User: Which surface of the target does this antibody Fv cover? The target is a capsid protein from Cyanobacteriota, possibly a single domain of it.

Target: MSTLNQLNAIDETLFTELTAEQSEIVEGGMFLKIYSIESVVSRADVAGADDAYIKFQGNKVWGDKTMSTGDVRSVNVLRYFDKTFETVSLFDEDWGRDDHLGSFTVSRPTNGLAVASVSGSGSKYNVYYEVYA

Starting design: VH: EVKLLESGGGLVKPGGSLKLSCTASGIDFEESFLSWVRQIPEKRLEWVASIYPFDKTQYPDSVAGRFTISRDNVRNILYLQMSSLRSEDTALYYCARGTQLDYWGQGTLVTVSS VL: DIVMTQAAFSNPVTLGTSASISCRSTKSVVHSNGFYPLYWYLQKPGQSPQLLIYQADIRASGVPNRFSSSGSGTDFTLRISRVEAEDVGVYYCAQSYGLQLTFGGGTKLEIK

Structure prediction before any mutation:
């Protein structure tokens, strides 16, 4: 990791040192709210689109929805988790097998709106979310 | 076809208030990300507010606590309520769409002067 | 608090030759996963800004392929091959890392 990257986003480790682990011990689990998903680039960028869906805790929680480059869709999903962290994964439904579009980890309160920028299989997405106790 | 049109600019004394409007057509307004960006005449662009679906908002420190972005999803109008105005708030105010700011209005001029 | 820096003027160019416009950030704006919240805008005289480039190197719809962009985590360059008269204006870089947008001061393209 370059020294320049060390200064960029709120470091999850630093955030953990300040508040999140102590809050988690006292309060138990967390809530994940996913507000919206944005296709920054869809894999079928010439004429087609992704048929995007979101998985969380092994379940499809949103989708399938057609996502062309530039599309923004409301998700409006609320889920509880009590593990130290959980993974949110995006997929494109396709013939035969689905392509993974990217994943991100949720663990600590985000202190308001956050964005996860993910990429995979030639697609780039932003997921707008919040984690709170 | 996306169209954005700002209005409500004018001359205001320091310490005053002003509410800007931006009418929008050709977009899914409620699901859109919308922003206000200002331009000091002849000079730089400065982001001043964004609104996201479910009315989540973001502001830079320079205007936090003084400016409020909001919207009317029935009429497709974006607002910027400005208060405690200062001379450095003098600028042309644009509304713009999306995280990429791929569509911009023409701007409305706000002048803060004694 | 990421500051984007541009020179106020480009070196003047002859029509039909290439121009380069530089942008520097105080922190890296490139994600390790290949996500690049970096943009270029052109503001022609008397007009609103228009998007040229997003994701650091993807041309917006309708932008000619003579516009291209490259760069690293803190240094970015917009290149215009075969400059035309209608390319005159002010070029802004911008970034949106962490939902906080900042713009460069703009670089005015001049033609000899």
């Amino acid at each position: 990791m370059s020294t320049l990257n060390q200064l960029n986003a709120i470091d999850e480790t630093l955030f953990t040192e300040l508040t999140a682990e102590q809050s988690e011990i006292v309060e138990g689990g967390m809530f994940l709210k996913i507000y919206s998903i944005e296709s920054v680039v869809s894999r079928a960028d010439v004429a087609g689109a992704d048929d995007a869906y979101i998985k969380f805790q092994g379940n499809k929680v949103w989708g399938d929805k057609t996502m062309s480059t530039g599309d923004v869709r409301s998700v409006n999903v609320l889920r509880y988790f009590d593990k130290t962290f959980e993974t949110v994964s995006l997929f494109d439904e396709d013939w035969g097998r689905d392509d993974h579009l990217g994943s991100f980890t949720v663990s600590r309160p985000t202190n308001g709106l956050a964005v996860a920028s993910v990429s995979g299989s030639g697609s780039k997405y932003n997921v707008y979310y919040e984690v709170y106790a | 076809e996306v169209k954005l049109l700002e209005s409500g600019g004018g001359l205001v004394k320091p310490g005053g208030s002003l509410k800007l409007s931006c009418t929008a057509s050709g977009i899914d307004f409620e699901e859109s990300f919308l922003s206000w960006v200002r331009q000091i005449p002849e000079k730089r662009l400065e982001w001043v507010a964004s609104i996201y679906p479910f009315d989540k908002t973001q502001y830079p420190d320079s205007v936090a606590g003084r400016f409020t972005i909001s919207r009317d999803n029935v009429r497709n109008i974006l607002y910027l309520q400005m208060s405690s105005l200062r001379s450095e708030d003098t600028a042309l105010y644009y509304c713009a769409r999306g995280t990429q700011l791929d569509y911009w209005g023409q701007g409305t001029l706000v002048t803060v002067s004694s | 608090d990421i500051v984007m820096t541009q020179a106020a003027f480009s070196n003047p160019v002859t029509l039909g030759t290439s121009a380069s416009i530089s942008c520097r950030s105080t922190k890296s704006v490139v994600h390790s996963n290949g996500f690049y919240p970096l943009y270029w805008y052109l503001q022609k005289p008397g007009q609103s800004p228009q998007l040229l480039i997003y994701q650091a190197d993807i041309r917006a719809s309708g932008v000619p392929n003579r516009f291209s962009s490259s760069g690293s985590g803190t240094d970015f360059t917009l290149r215009i091959s075969r400059v035309e008269a209608e390319d005159v204006g002010v070029y802004y870089c911008a970034q949106s890392y962490g939902l906080q947008l900042t713009f460069g001061g703009g670089t005015k393209l001049e033609i000899k």

Reply: It covers a face made mostly of β-strands. With each chain numbered sequentially, VH Phe33, VH Tyr52 and VL Leu99 gather around target Tyr128, next to the nonpolar target residues Leu113, Ala114 and Val115. VH Phe54 lies against target Tyr35, VH Lys56 forms a salt bridge with target Glu130, and VH Thr99 hydrogen-bonds to target Glu38. VL Phe35 covers the area between target Val40 and Ser117.

The structures are computed rather than measured, and every effect described rests on a model's assessment of the predicted interface.

User: Assume VL Phe35→Asn is introduced. Is binding predicted to drop?

Reply: Yes, it is predicted to drop sharply. In CDR-L1, the phenyl ring rests on target Val40, Ser117, Lys124, Tyr125 and Asn126. Asparagine keeps only Ser117 and adds a hydrogen bond to target Ser119, while three hydrogen bonds from other VL residues disappear. The small amide apparently cannot replace the ring in this setting.

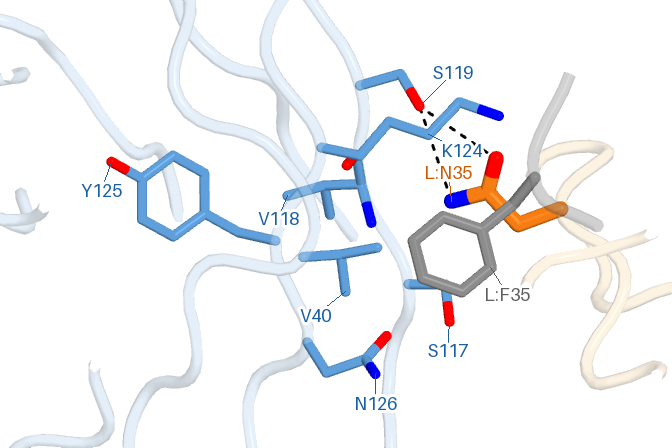
VL Phe35→Asn near target Val40, Ser117 and Ser119, with the old side chain gray, the new one orange and target residues blue. These views use one predicted model apiece and draw its polar contacts as dashes; the description keeps to bonds found in a majority of the models.

User: Following VL Phe35→Val, how does the binder compare with the starting design?

Reply: It is predicted to bind far worse. The mutant cannot be placed reliably on the target, so its contacts are unknown. Valine is nonpolar but probably too short to span the surface that the ring covers.

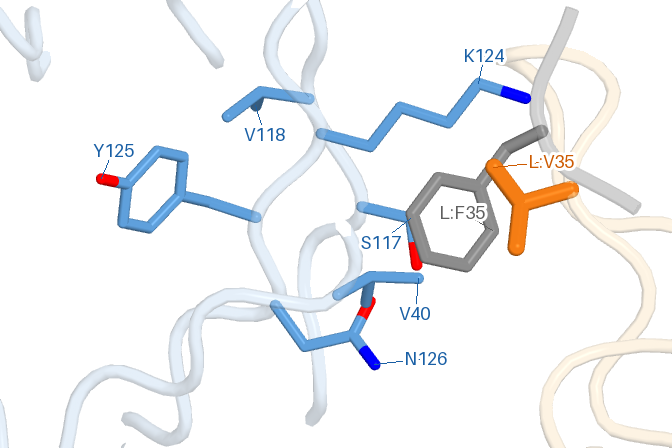
VL Phe35→Val beside target Val40, Ser117, Lys124 and Asn126.

User: Can you tell me whether VL Tyr36→Gln improves or worsens binding?

Reply: Neither; the prediction is about level. This CDR-L1 tyrosine only grazes target Lys124, and glutamine makes no lasting contact, so there seems little to lose. Elsewhere, one hydrogen bond forms and another breaks. The starting design stays.

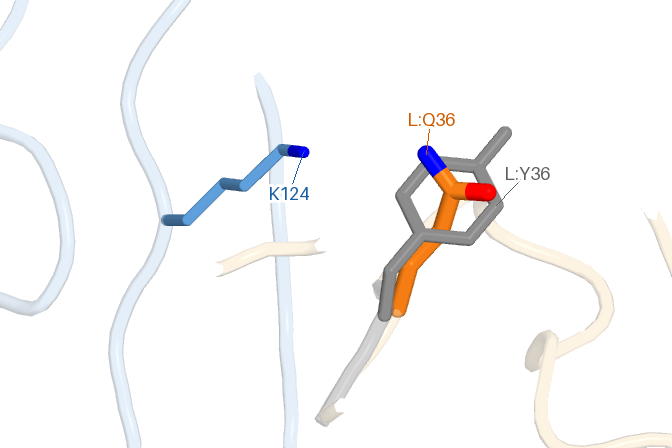
VL Tyr36→Gln beside target Lys124.

User: Suppose VH Phe33→Ile, VL Phe35→Asn, VL Tyr97→Leu and VL Leu99→Val come together. Does predicted binding fall?

Reply: Yes, it is predicted to fall. In CDR-L3, VL Leu99 touches target Leu113, Ala114, Val115 and Tyr128, whereas valine reaches only Val115. VL Asn35 keeps just target Ser117. VH Ile33 preserves the contacts with target Val72 and Tyr128, and neither residue at VL 97 engages the target steadily. Thinner packing is a plausible cause, though the loss is smaller than with VL Phe35→Asn alone.

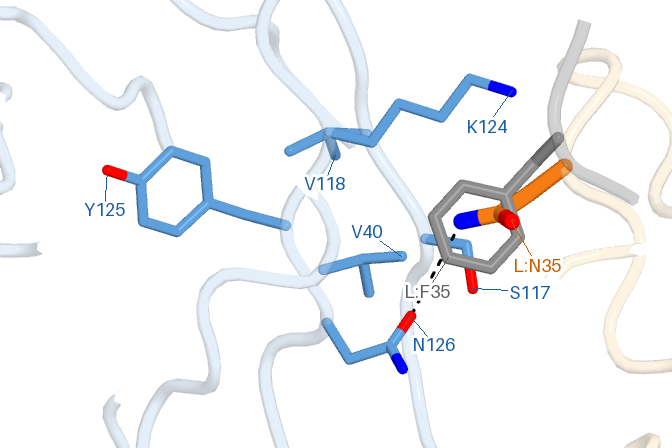
VL Phe35→Asn near target Val40, Ser117, Lys124 and Asn126.

User: With VH Tyr52→Phe, VH Phe54→Leu, VH Thr99→Ser and VL Asn33→Glu, how does the mutant compare with the start?

Reply: It is predicted to bind better, and all four mutations carry forward in the best design so far. In CDR-H2, VH Phe52 still meets target Leu113 and Tyr128 without the hydroxyl, and VH Leu54 keeps target Tyr35 and Asn76 but releases Ser74. VH Ser99 retains the hydrogen bond to target Glu38, while VL Glu33 loses those to target Ser117 and Ser119.

The new contacts arise elsewhere: VH Glu31 bonds to the side chain of target Ser74, VH Pro53 meets target Ser36, and VL His31 bonds to the backbone of target Val115. The interface may settle better overall, but no single mutation can take the credit.

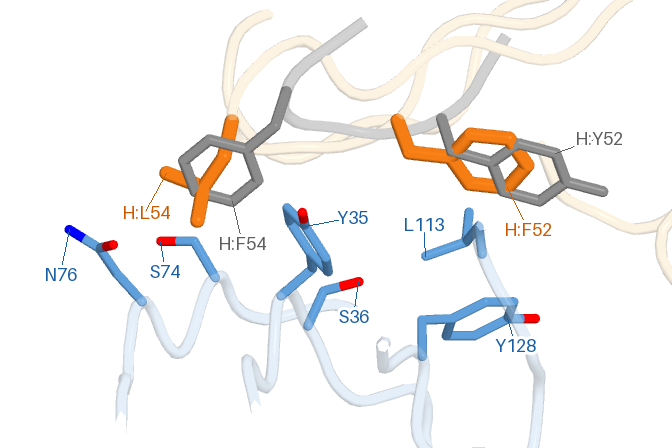
VH Phe54→Leu and VH Tyr52→Phe with target Tyr35, Asn76, Leu113 and Tyr128.

User: On this new background, does VL Phe35→Asn help or hurt?

Reply: Neither; predicted binding is about the same, and phenylalanine stays. Here the ring lies on target Ser117, Val118, Ser119 and Lys124, while asparagine touches Ser117 and hydrogen-bonds to Ser119. The ring has already left target Val40 and Asn126, which may explain why a mutation so costly in the starting design is now tolerated.

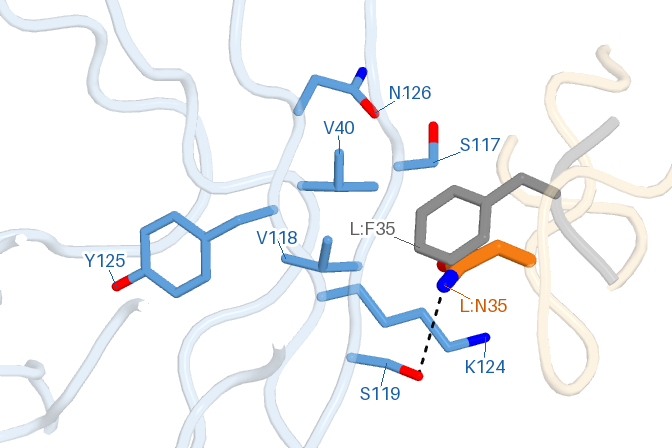
VL Phe35→Asn beside target Ser117, Val118, Ser119 and Lys124.

User: Assume VH Phe33→Ala, VL His31→Phe, VL Glu33→Tyr and VL Phe35→Ile are introduced. Is binding expected to drop?

Reply: Yes, it is expected to drop steeply. No dependable pose emerges to explain why. Chemically, alanine removes the ring that meets target Val72 and Tyr128, and phenylalanine cannot reproduce the histidine's hydrogen bonds to target Val115 and Ser117, but any of the four could contribute.

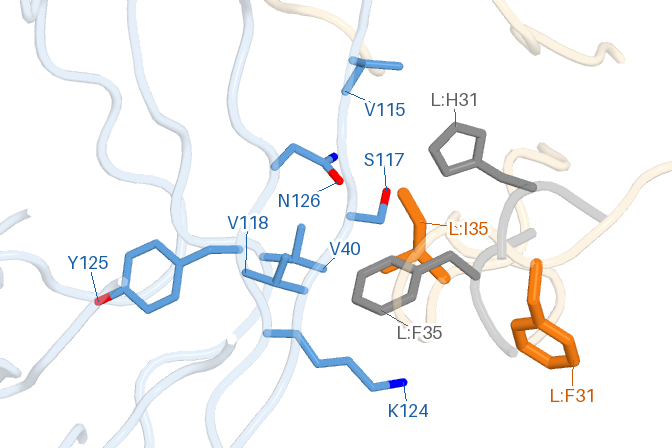
VL Phe35→Ile and VL His31→Phe, laid onto the earlier pose, near target Val115, Ser117 and Lys124.

User: After VH Phe33→Pro, VH Phe52→Lys, VH Leu54→Arg and VH Ser99→Leu, how does binding compare with the best design so far?

Reply: It is predicted to be far weaker, and the mutant's placement is uncertain. These mutations put charges where nonpolar side chains meet target Tyr35, Leu113 and Tyr128, remove another ring, and delete the hydroxyl facing target Glu38. Each looks unfavorable, but their effects cannot be separated.

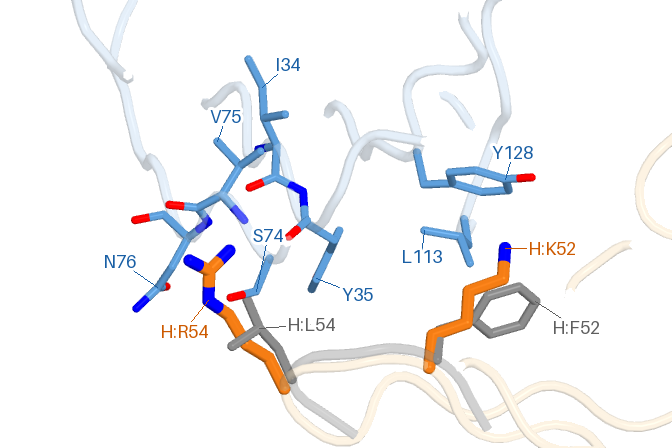
VH Leu54→Arg and VH Phe52→Lys, laid onto the earlier pose, near target Tyr35, Asn76, Leu113 and Tyr128.

User: Does VL Leu99→Ala improve or worsen binding?

Reply: It worsens predicted binding greatly. Leucine spans target Leu113, Ala114, Val115 and Tyr128, whereas alanine only brushes Val115. VL His31 also loses its hydrogen bond to target Ser117. A methyl group is probably too small to bury this hydrophobic patch.

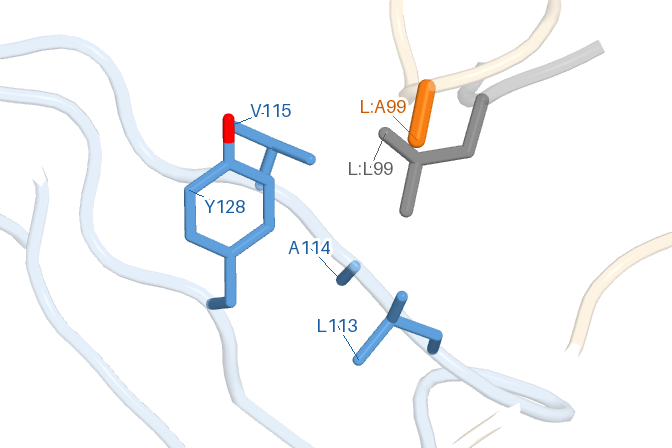
VL Leu99→Ala against target Leu113, Ala114, Val115 and Tyr128.

User: Take VH Phe33→Leu, VH Leu54→Gly, VL Ser32→Thr and VL Phe35→Tyr. Is binding predicted to decline?

Reply: Yes, a large decline is predicted. VH Leu33 loses target Val72 and hardly reaches Tyr128, and VH Gly54 gives up target Tyr35 and Asn76. VL Tyr35 keeps target Ser117 but trades the ring's other partners for Val115. VL Thr32, like serine, only skims target Ser117. Lost VH packing may matter, although it is not isolated here.

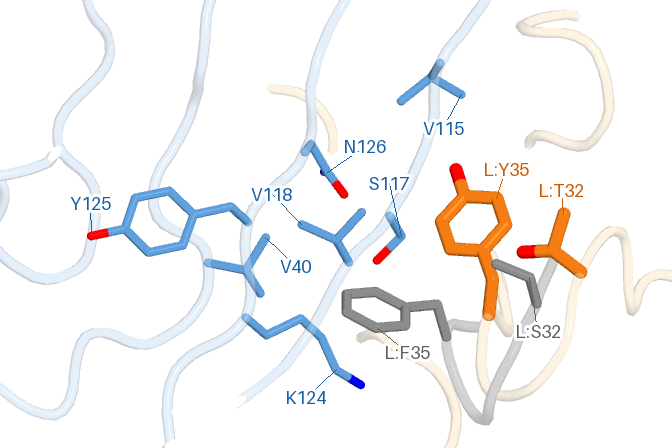
VL Phe35→Tyr and VL Ser32→Thr near target Val115, Ser117 and Lys124.

User: Following the reversion VH Leu54→Phe, how does the binder compare?

Reply: It is predicted to bind comparably, so leucine stays. Phenylalanine keeps target Tyr35 and Asn76 and regains Ser74, while VH Pro53 loses target Ser36 and VL His31 loses target Val115. Either sizeable nonpolar side chain seems to suit this spot.

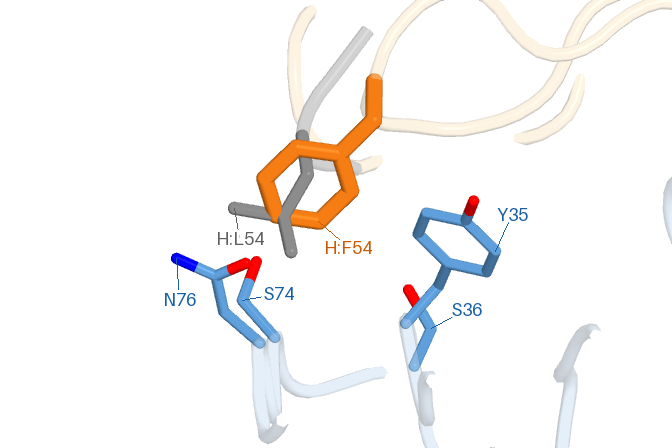
VH Leu54→Phe with target Tyr35, Ser36, Ser74 and Asn76.

User: Do VH Ser99→Trp, VH Gln100→Glu, VL Ser32→Asp and VL Phe35→Tyr together strengthen or weaken binding?

Reply: They weaken it greatly in the prediction, and the binder shifts. In CDR-H3, VH Trp99 loses the hydrogen bond to target Glu38 and only grazes target Tyr128. VH Glu100 brings a negative charge near that same glutamate, where glutamine makes light contact. VL Asp32 has no stable partner, and VL Tyr35 lies on target Val115, Ser117 and Asn126. Exchanging a hydrogen bond for repulsion plausibly contributes.

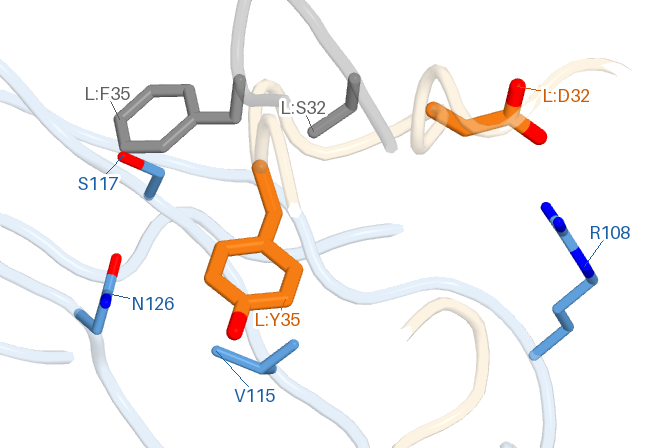
VL Phe35→Tyr and VL Ser32→Asp near target Arg108, Val115, Ser117 and Asn126, with the old binder laid onto the new pose.

User: Assume VL Leu99→Phe is introduced. Is a drop predicted?

Reply: Yes, binding is predicted to drop. The ring touches the same target residues as leucine, Leu113, Ala114, Val115 and Tyr128, but the binder moves. Despite some new CDR-L1 contacts, VH Phe52 leaves target Tyr128 and VL His31 leaves target Val115. The extra bulk seems to fit only at its neighbors' expense.

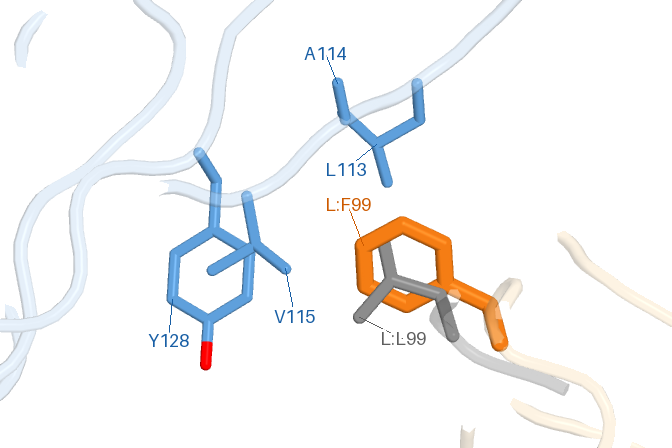
VL Leu99→Phe against target Leu113, Ala114, Val115 and Tyr128.

User: With VL His31→Gln, how does the mutant compare with the best design so far?

Reply: It is predicted to bind better, and the mutation carries forward. In CDR-L1, histidine touches and hydrogen-bonds to target Val115 and Ser117, whereas glutamine simply rests against Ser117, so the local contacts do not explain the gain.

Elsewhere, the backbones of VH Ser99 and VL Gly34 gain hydrogen bonds to target Glu38 and Ser119 respectively, and VH Pro53 replaces VH Phe33 on target Val72. The flexible glutamine may let the surrounding loops seat better.

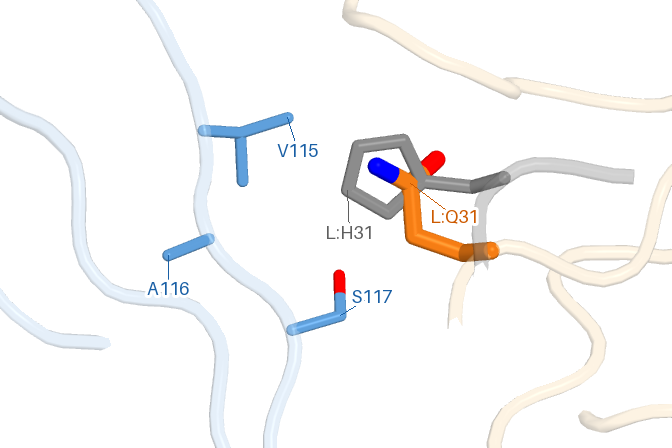
VL His31→Gln beside target Val115, Ala116 and Ser117.

User: Can you tell me whether VH Leu54→Thr improves or worsens that design?

Reply: It worsens predicted binding by a wide margin. Leucine here covers target Tyr35, Ser74 and Asn76, while threonine reaches only Tyr35. Nearby, VH Pro53 loses target Ser74 and VH Gln58 loses target Leu113. Threonine is probably too short and polar to hold CDR-H2 against these strands.

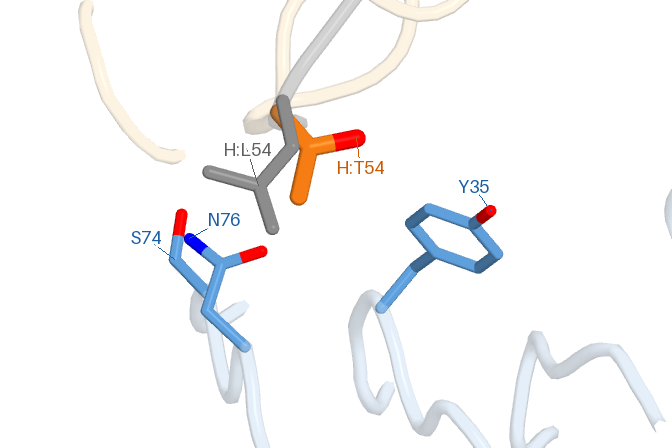
VH Leu54→Thr with target Tyr35, Ser74 and Asn76.

User: Suppose VL Glu33→Lys, VL Gly34→Leu, VL Phe35→Tyr and VL Leu99→Phe are combined. Is binding expected to fall?

Reply: Yes, it is expected to fall a long way. VL Lys33 loses a faint contact with target Ser119. VL Leu34 adds packing on target Ser117 and Val118 but lacks glycine's backbone bond to Ser119. VL Tyr35 exchanges target Val40 and Lys124 for Val115. VL Phe99 keeps leucine's partners, yet VH Phe52 again leaves target Tyr128. Crowding may be involved, but the blame cannot be divided.

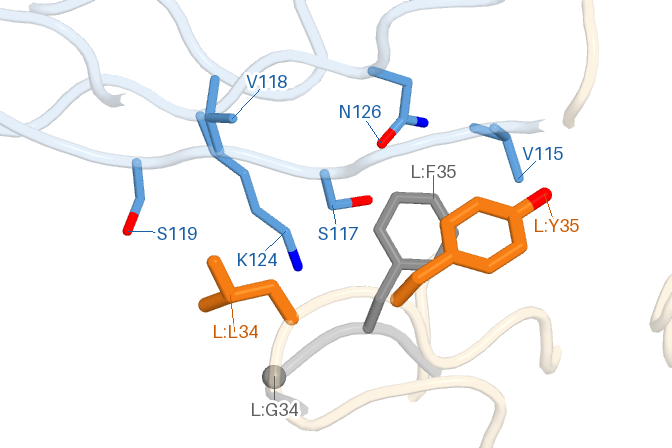
VL Phe35→Tyr and VL Gly34→Leu near target Val115, Ser117, Val118 and Lys124, with the old binder laid onto the new pose.

User: Which design is best overall, and what does this target want from a binder?

Reply: The best carries VH Tyr52→Phe, VH Phe54→Leu, VH Thr99→Ser, VL His31→Gln and VL Asn33→Glu. It is predicted to bind far better than the start, with a confidently modelled interface.

Final design: VH: EVKLLESGGGLVKPGGSLKLSCTASGIDFEESFLSWVRQIPEKRLEWVASIFPLDKTQYPDSVAGRFTISRDNVRNILYLQMSSLRSEDTALYYCARGSQLDYWGQGTLVTVSS VL: DIVMTQAAFSNPVTLGTSASISCRSTKSVVQSEGFYPLYWYLQKPGQSPQLLIYQADIRASGVPNRFSSSGSGTDFTLRISRVEAEDVGVYYCAQSYGLQLTFGGGTKLEIK

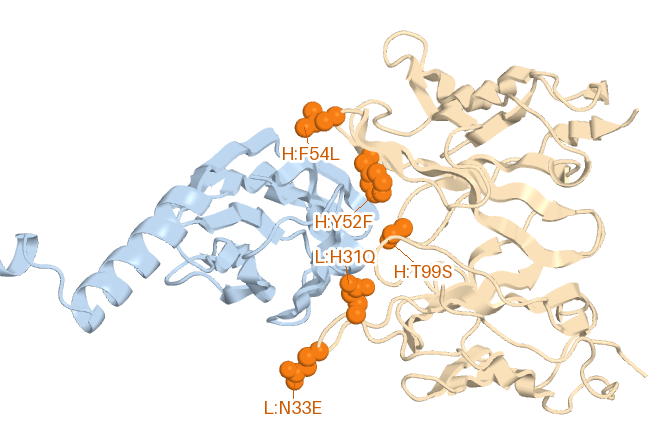
The whole final complex, with the target pale blue, the binder pale orange and side chains that differ from the start as orange spheres.

The predictions favor nonpolar side chains of well-matched size. At VL 99, leucine suits the patch of target Leu113, Ala114, Val115 and Tyr128 better than either alanine or phenylalanine. At VH 54, leucine or phenylalanine covers target Tyr35 and Asn76. Phenylalanine is the safest choice at VL 35, though its importance depends on the surrounding sequence, and glutamine is preferred to histidine at VL 31.

The favored design also keeps rings at VH 33 and VH 52 against target Tyr128, a small hydroxyl at VH 99 for target Glu38, VH Lys56 opposite target Glu130, and backbone hydrogen bonds from VL Gly34. These are less certain, since none is changed alone.

The predictions argue against shrinking the nonpolar anchors or enlarging VL 99. More tentatively, from combined mutants, they disfavor charges at VH 52 and VH 54, and bulky or acidic side chains beside target Glu38.